Interviewer: The target is a TfoX/Sxy family protein from Actinomycetota, possibly a single domain of it. Its sequence is: MTAQTPQEALARRIRRVLAGRQTREVSMFGGLSFMVDESLAVAARRDGSLLVRVDPAERDEVMQRPGAGPALMKSGRAMGDGWLAVAPDAVVDDDAVGFWVDVGLAARPQ

Our first template, an 88-residue minibinder, is: SDEGLTPEERARRRRIAAVLAVRKNRVGDRIQEILREGPPEDPRVRRRILRLFREFRRFVVREYGDDPMAHAILRLYVRIARSFLYGE

Co-folded model of the target and the binder:
């Protein structure tokens, strides 16, 4: 049996949502980062959670969605108000992933 | 991707990327070790992390001089690290 890791499964969903864009994938800090226009938008974590760049002004609003929460580094330290994490069970389908990827894309520095 | 590249230049670029990816992993491991000692905003922690970035840059200069691809890859890795550490 060749079961995918949670990270690999999420990465495949992200690739489908980003199809047609020029992207670069970079593995760092145990996550697989998706760079769009030279800026990090989202990352797939080892546990299958999605790390999402967010506009700090919109963070509280989008944090109300199911599975959204504070983003923590592997060390356990908070990443600050420009990031949030989405639990694995809240990013199991392409529509959910698509919403969060759009959040991350919109929040990139211009 | 540049369609005008020779097979030899494409191979060279792949070798550069592979070498720099290994170095990036070492730097990432060292940053995680440093972060066990304090938050990235701590001036002592910040200085140690910046030293790692400078050492990475010195490696790129030593091995590849001013090669634009090597420096673009270095900038990409530093940008990702700073995004995670400082929200940049």

Where does it sit?

Designer: Its first and third helices lie against several target strands and nearby loops, where hydrophobic residues such as V26, M28, F29 and L40 mix with charged R24, E38, R53 and R77. All structures and binding effects here are computed, not measured, and may be mistaken.

Interviewer: Each candidate mutates the template, which is replaced only when bettered. Is L76->V with A81->S likely to hurt the interaction?

Designer: Yes, it likely does. In the binder's third helix, L76 reaches target R24, V26 and M35, while the shorter valine reaches only V26. A81 rests against target M28 and F29, which polar serine only grazes. Either loss could be responsible.

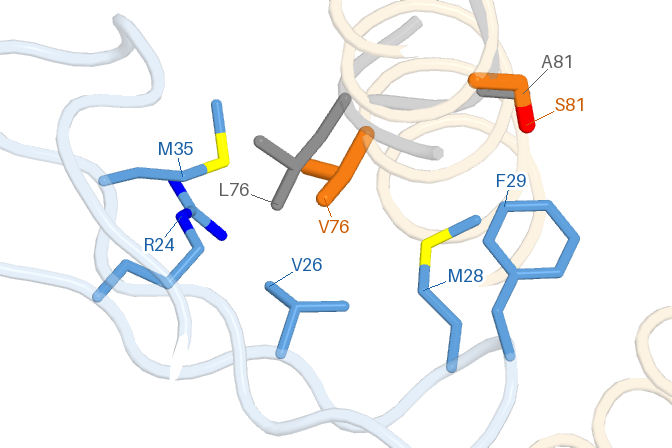
L76->V and A81->S near target R24, V26, M28, F29 and M35, with old side chains gray, new ones orange and target residues blue. Each close-up shows one of several predicted models, with close polar atoms joined by dashes; the text follows the consensus of the predictions, so the two can differ.

Interviewer: Is the S83->Y candidate worse at binding than the template?

Designer: Yes, far worse in the prediction. S83, late in the third helix, hydrogen-bonds to target R53 and touches W83. Tyrosine keeps the W83 contact and adds target L40, but loses the hydrogen bond. The spot seems to suit a small polar group.

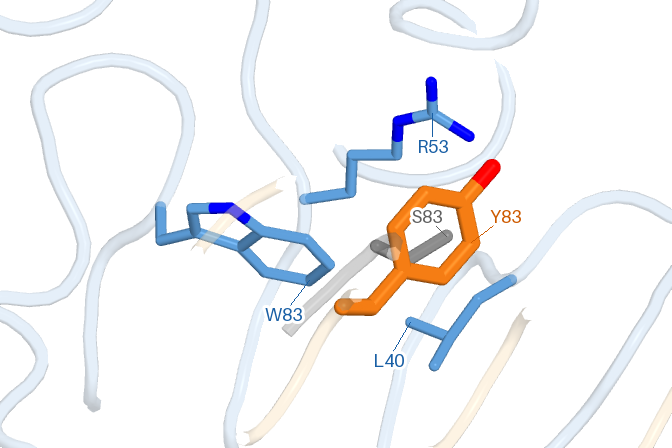
S83->Y with target L40, R53 and W83.

Interviewer: Evaluate Y77->H together with E88->S.

Designer: It probably falls far short of the template. Binder Y77 normally covers target V26, and the terminal E88 makes a backbone hydrogen bond with target R53. The candidate has no reliable placement, so I can't say which mutation matters, though histidine offers less hydrophobic surface.

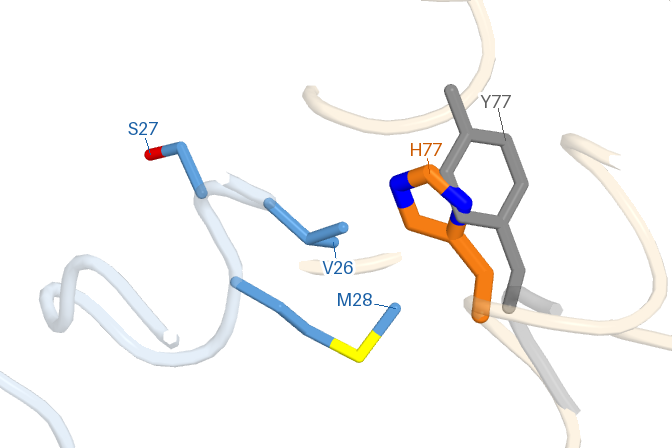
Y77->H with target V26, S27 and M28.

Interviewer: Would S83->R hurt the interaction?

Designer: Yes, it is predicted to hurt badly, leaving no dependable binding mode. Arginine would put a positive charge near target R53. Since neutral tyrosine also does poorly, bulk and the loss of serine's hydrogen bond are plausible shared causes.

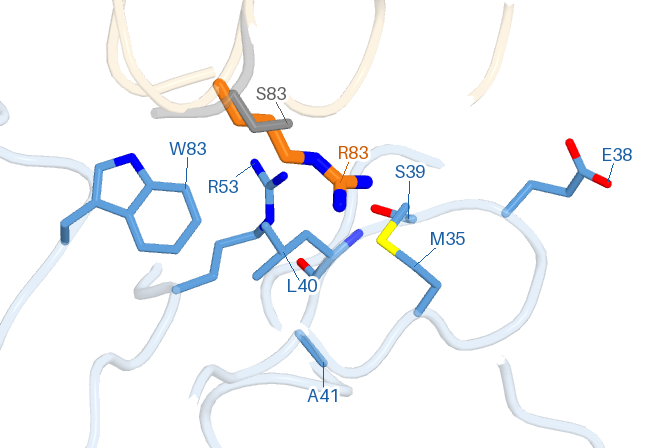
S83->R laid onto the template's pose, with target residues including E38, L40, R53 and W83.

Interviewer: Does K24->P bind less well than the template?

Designer: Yes, predicted binding is weaker. K24, in the first helix, hydrogen-bonds to the backbone of target S27 and lies along M28. Proline holds neither contact and may distort the helix. Binder R13 also ends up near the similarly charged target R24.

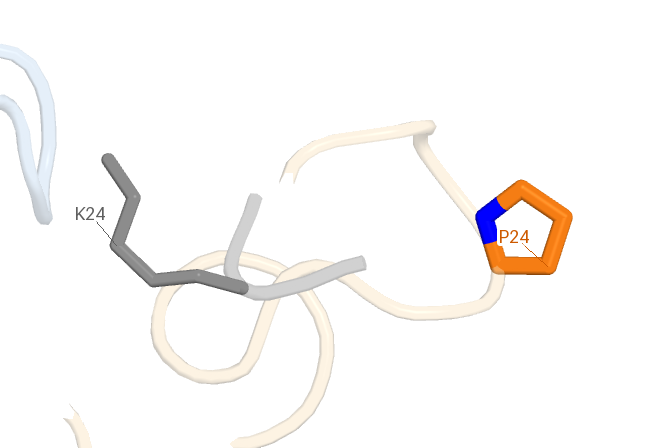
K24->P, with no target residue close enough to draw.

Interviewer: How does I73->T compare?

Designer: It probably outperforms the template, and takes its place. Neither isoleucine nor threonine at this third-helix position touches the target consistently, and binder A81 loses its contact with target M28, so the contacts don't explain the gain.

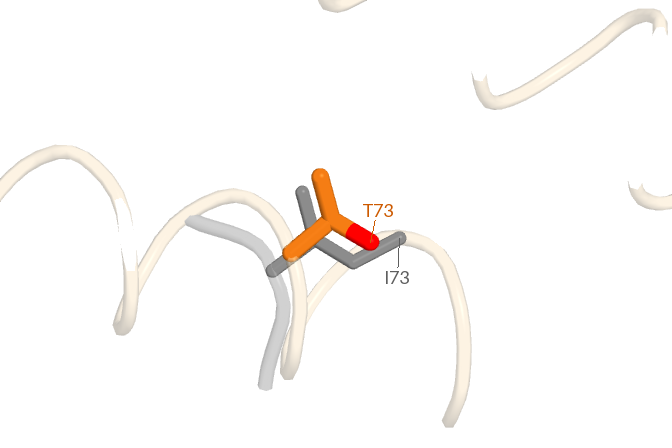
I73->T, with no target residue close enough to draw.

Interviewer: Is E37->S likely to harm binding?

Designer: No, it probably stays about the same, so E37 remains. This glutamate, at the end of the first helix, only brushes target R77, and serine makes no lasting contact. Binder R79 also loses its hydrogen bond to the target E38 backbone, at little apparent cost.

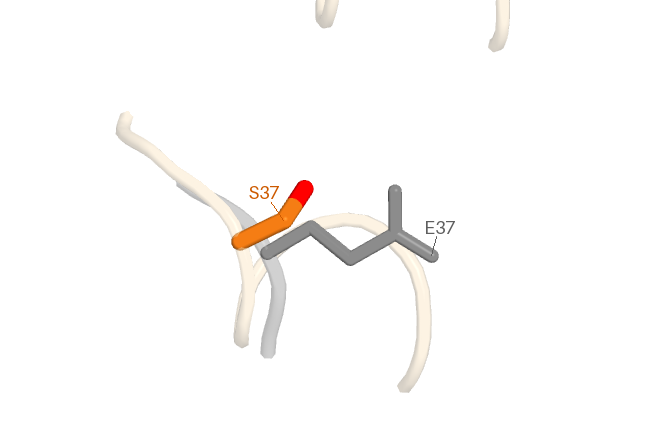
E37->S, with no target residue close enough to draw.

Interviewer: Is L35->I plus A81->Q worse than the template?

Designer: Yes, it is expected to be. In the first helix, isoleucine keeps leucine's contact with target M73 and backbone hydrogen bond with R77, and adds S75. Glutamine at 81 touches target M28 instead of F29, and binder I31 and Q32 also leave F29. Uncovering that ring may be the cost, though neither mutation is isolated.

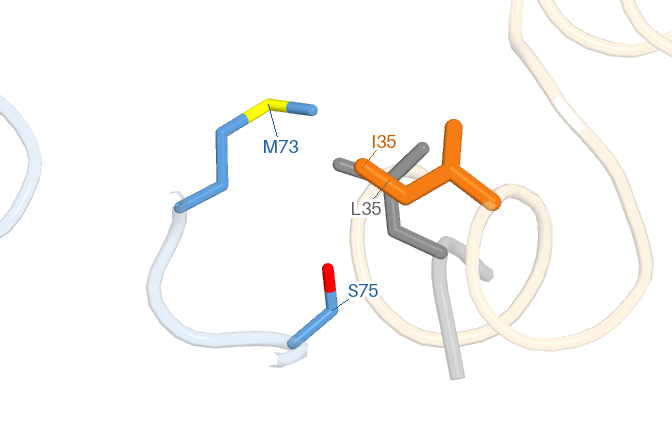
L35->I with target M73 and S75.

Interviewer: Assess L76->R combined with E88->Q.

Designer: It probably underperforms by a wide margin. Arginine at 76 forms a salt bridge with target E38, but gives up V26 and M35 and sits near positive R24. Glutamine at 88 loses the backbone hydrogen bond to target R53, and the binder shifts. Putting charge where leucine covered hydrophobic surface is a plausible contributor.

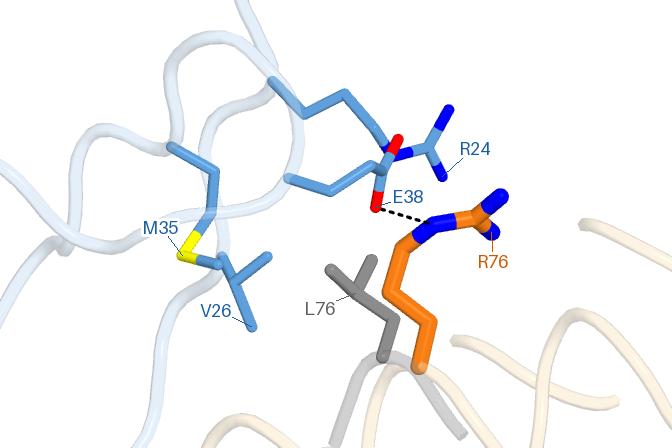
L76->R with target R24, V26, M35 and E38.

Interviewer: Might Q32->Y weaken the interaction?

Designer: No, the prediction is about level, so Q32 stays. In the first helix, this glutamine touches target F29 and hydrogen-bonds to the S75 backbone. Tyrosine touches target F29 and K74 and bonds to the F29 backbone instead, apparently an even trade.

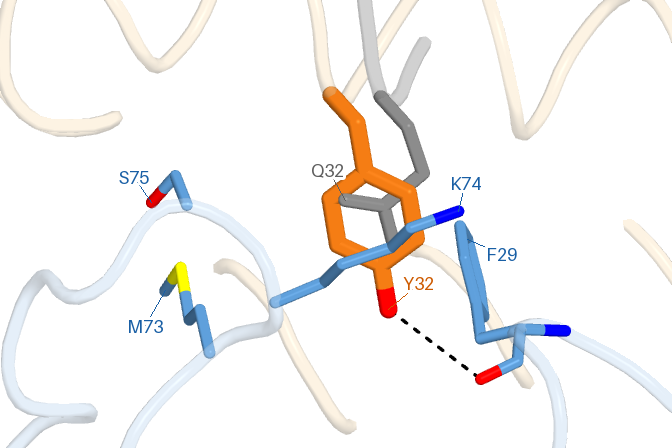
Q32->Y with target F29, M73, K74 and S75.

Interviewer: Is L35->G with L76->R a poorer binder than the template?

Designer: Yes, far poorer as modelled, with no settled position on the target. Glycine removes the side chain that meets target M73 and may loosen the first helix, while arginine again replaces the leucine over target V26 and M35. Their effects can't be separated.

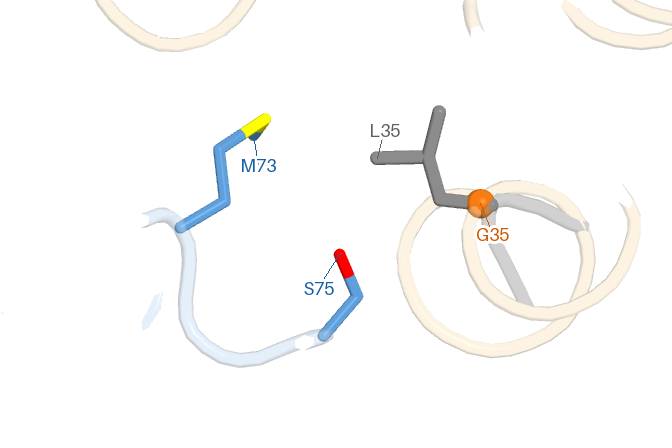
L35->G laid onto the template's pose, with target M73 and S75.

Interviewer: Evaluate R79->N together with F84->E.

Designer: It probably ranks far below the template, and has no trustworthy placement. In the third helix, R79 hydrogen-bonds to the target E38 backbone, while F84 nestles among target F29, L40, L51 and M79. I suspect the cost of burying glutamate in that hydrophobic pocket, but both positions change.

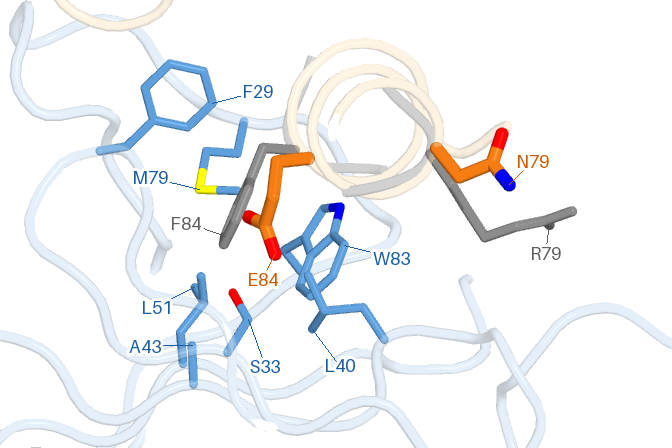
R79->N and F84->E laid onto the template's pose, with target residues including F29, L40, L51 and M79.

Interviewer: Is R79->A likely to hurt?

Designer: No, it should help greatly, and it becomes the template. Alanine gives up the hydrogen bond and only skims target M35 and E38. Elsewhere, binder E41 gains a salt bridge with target R77, replacing contacts from binder L35 and P39, and binder T73 now hydrogen-bonds to target R24. Removing the long side chain may let the binder settle more favorably.

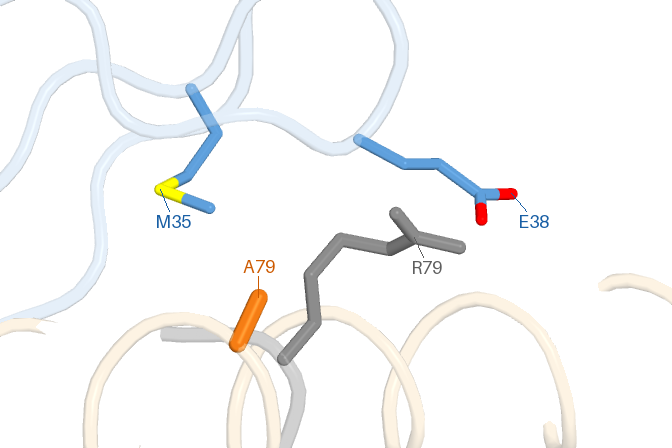
R79->A with target M35 and E38.

Interviewer: Is G28->V with M69->Y worse than this template?

Designer: No, it is predicted to be better, and both mutations carry forward. Neither original residue has a steady target contact. Valine, in the first helix, now supplies hydrophobic surface against target M28 and F29. Tyrosine, in the third, lies against target R24 and hydrogen-bonds to it. Either or both could provide the gain.

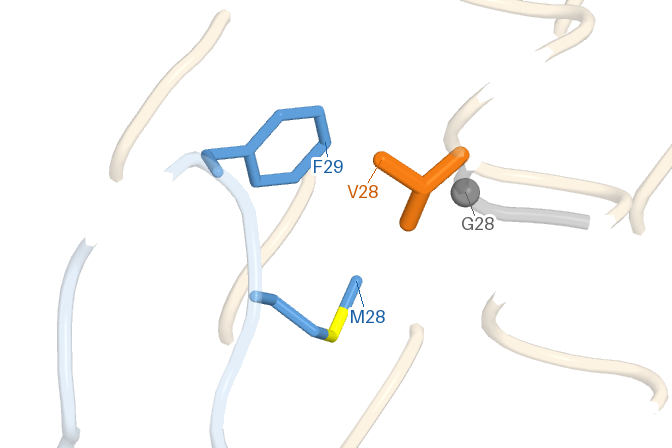
G28->V with target M28 and F29.

Interviewer: How does I31->R measure up?

Designer: It probably underperforms the template. Both side chains touch target F29 from the first helix, but binder F84 loses its contact with target M73. The contacts explain little, though a compact hydrophobic group may suit the ring better than a flexible charged one.

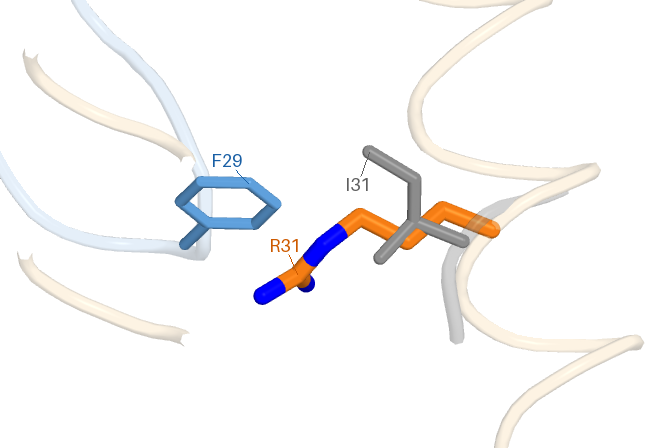
I31->R with target F29.

Interviewer: Would Y69->W damage the interaction?

Designer: No, it probably stays much the same, so Y69 is kept. Tryptophan still lies against target R24 without tyrosine's hydrogen bond, suggesting that an aromatic face beside the arginine matters more than the hydroxyl.

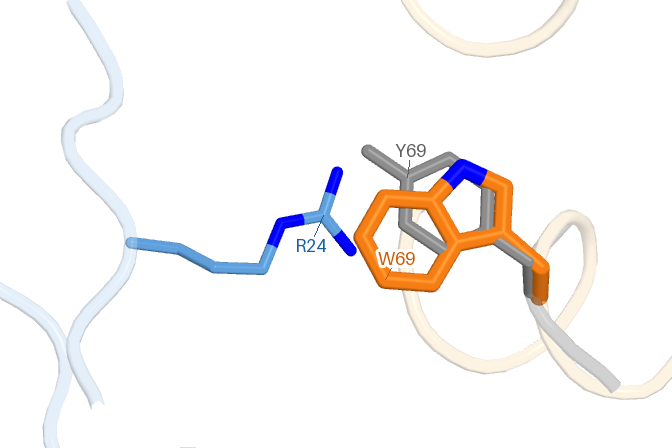
Y69->W with target R24.

Interviewer: Which design comes out best overall?

Designer: The one carrying G28->V, M69->Y, I73->T and R79->A. It is predicted to bind far better than the start, with a confidently modelled interface. Its sequence is: SDEGLTPEERARRRRIAAVLAVRKNRVVDRIQEILREGPPEDPRVRRRILRLFREFRRFVVREYGDDPYAHATLRLYVAIARSFLYGE

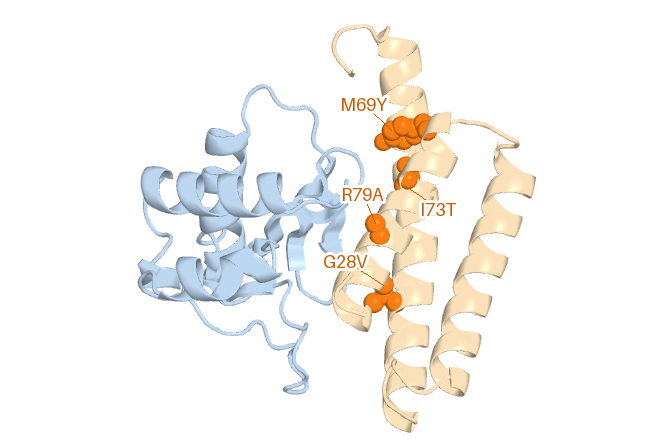
The whole final complex, with the target pale blue, the binder pale orange and side chains that differ from the start as orange spheres.

Interviewer: What does this target want from a binder?

Designer: The predictions favor a hydrophobic center. Binder L76, Y77 and I80 cover the strands around target V26, M28 and M35, and F84 fills the pocket by target L40 and L51. Binder V28, I31 and a small A81 surround target F29.

At the edges, they favor binder K24 bonding to the target S27 backbone and a small polar S83 facing target R53. Target R24 is met by an aromatic ring at binder position 69 and a hydroxyl at 73. Binder E41 and R75 form salt bridges with target R77 and E38, and position 79 does better with alanine than arginine, despite losing a hydrogen bond.

They argue against bulk at binder position 83, proline at 24 and arginine at 31. Shortening 76, or putting charge at 76 or 84, also looks unfavorable, though that evidence comes only from paired mutations.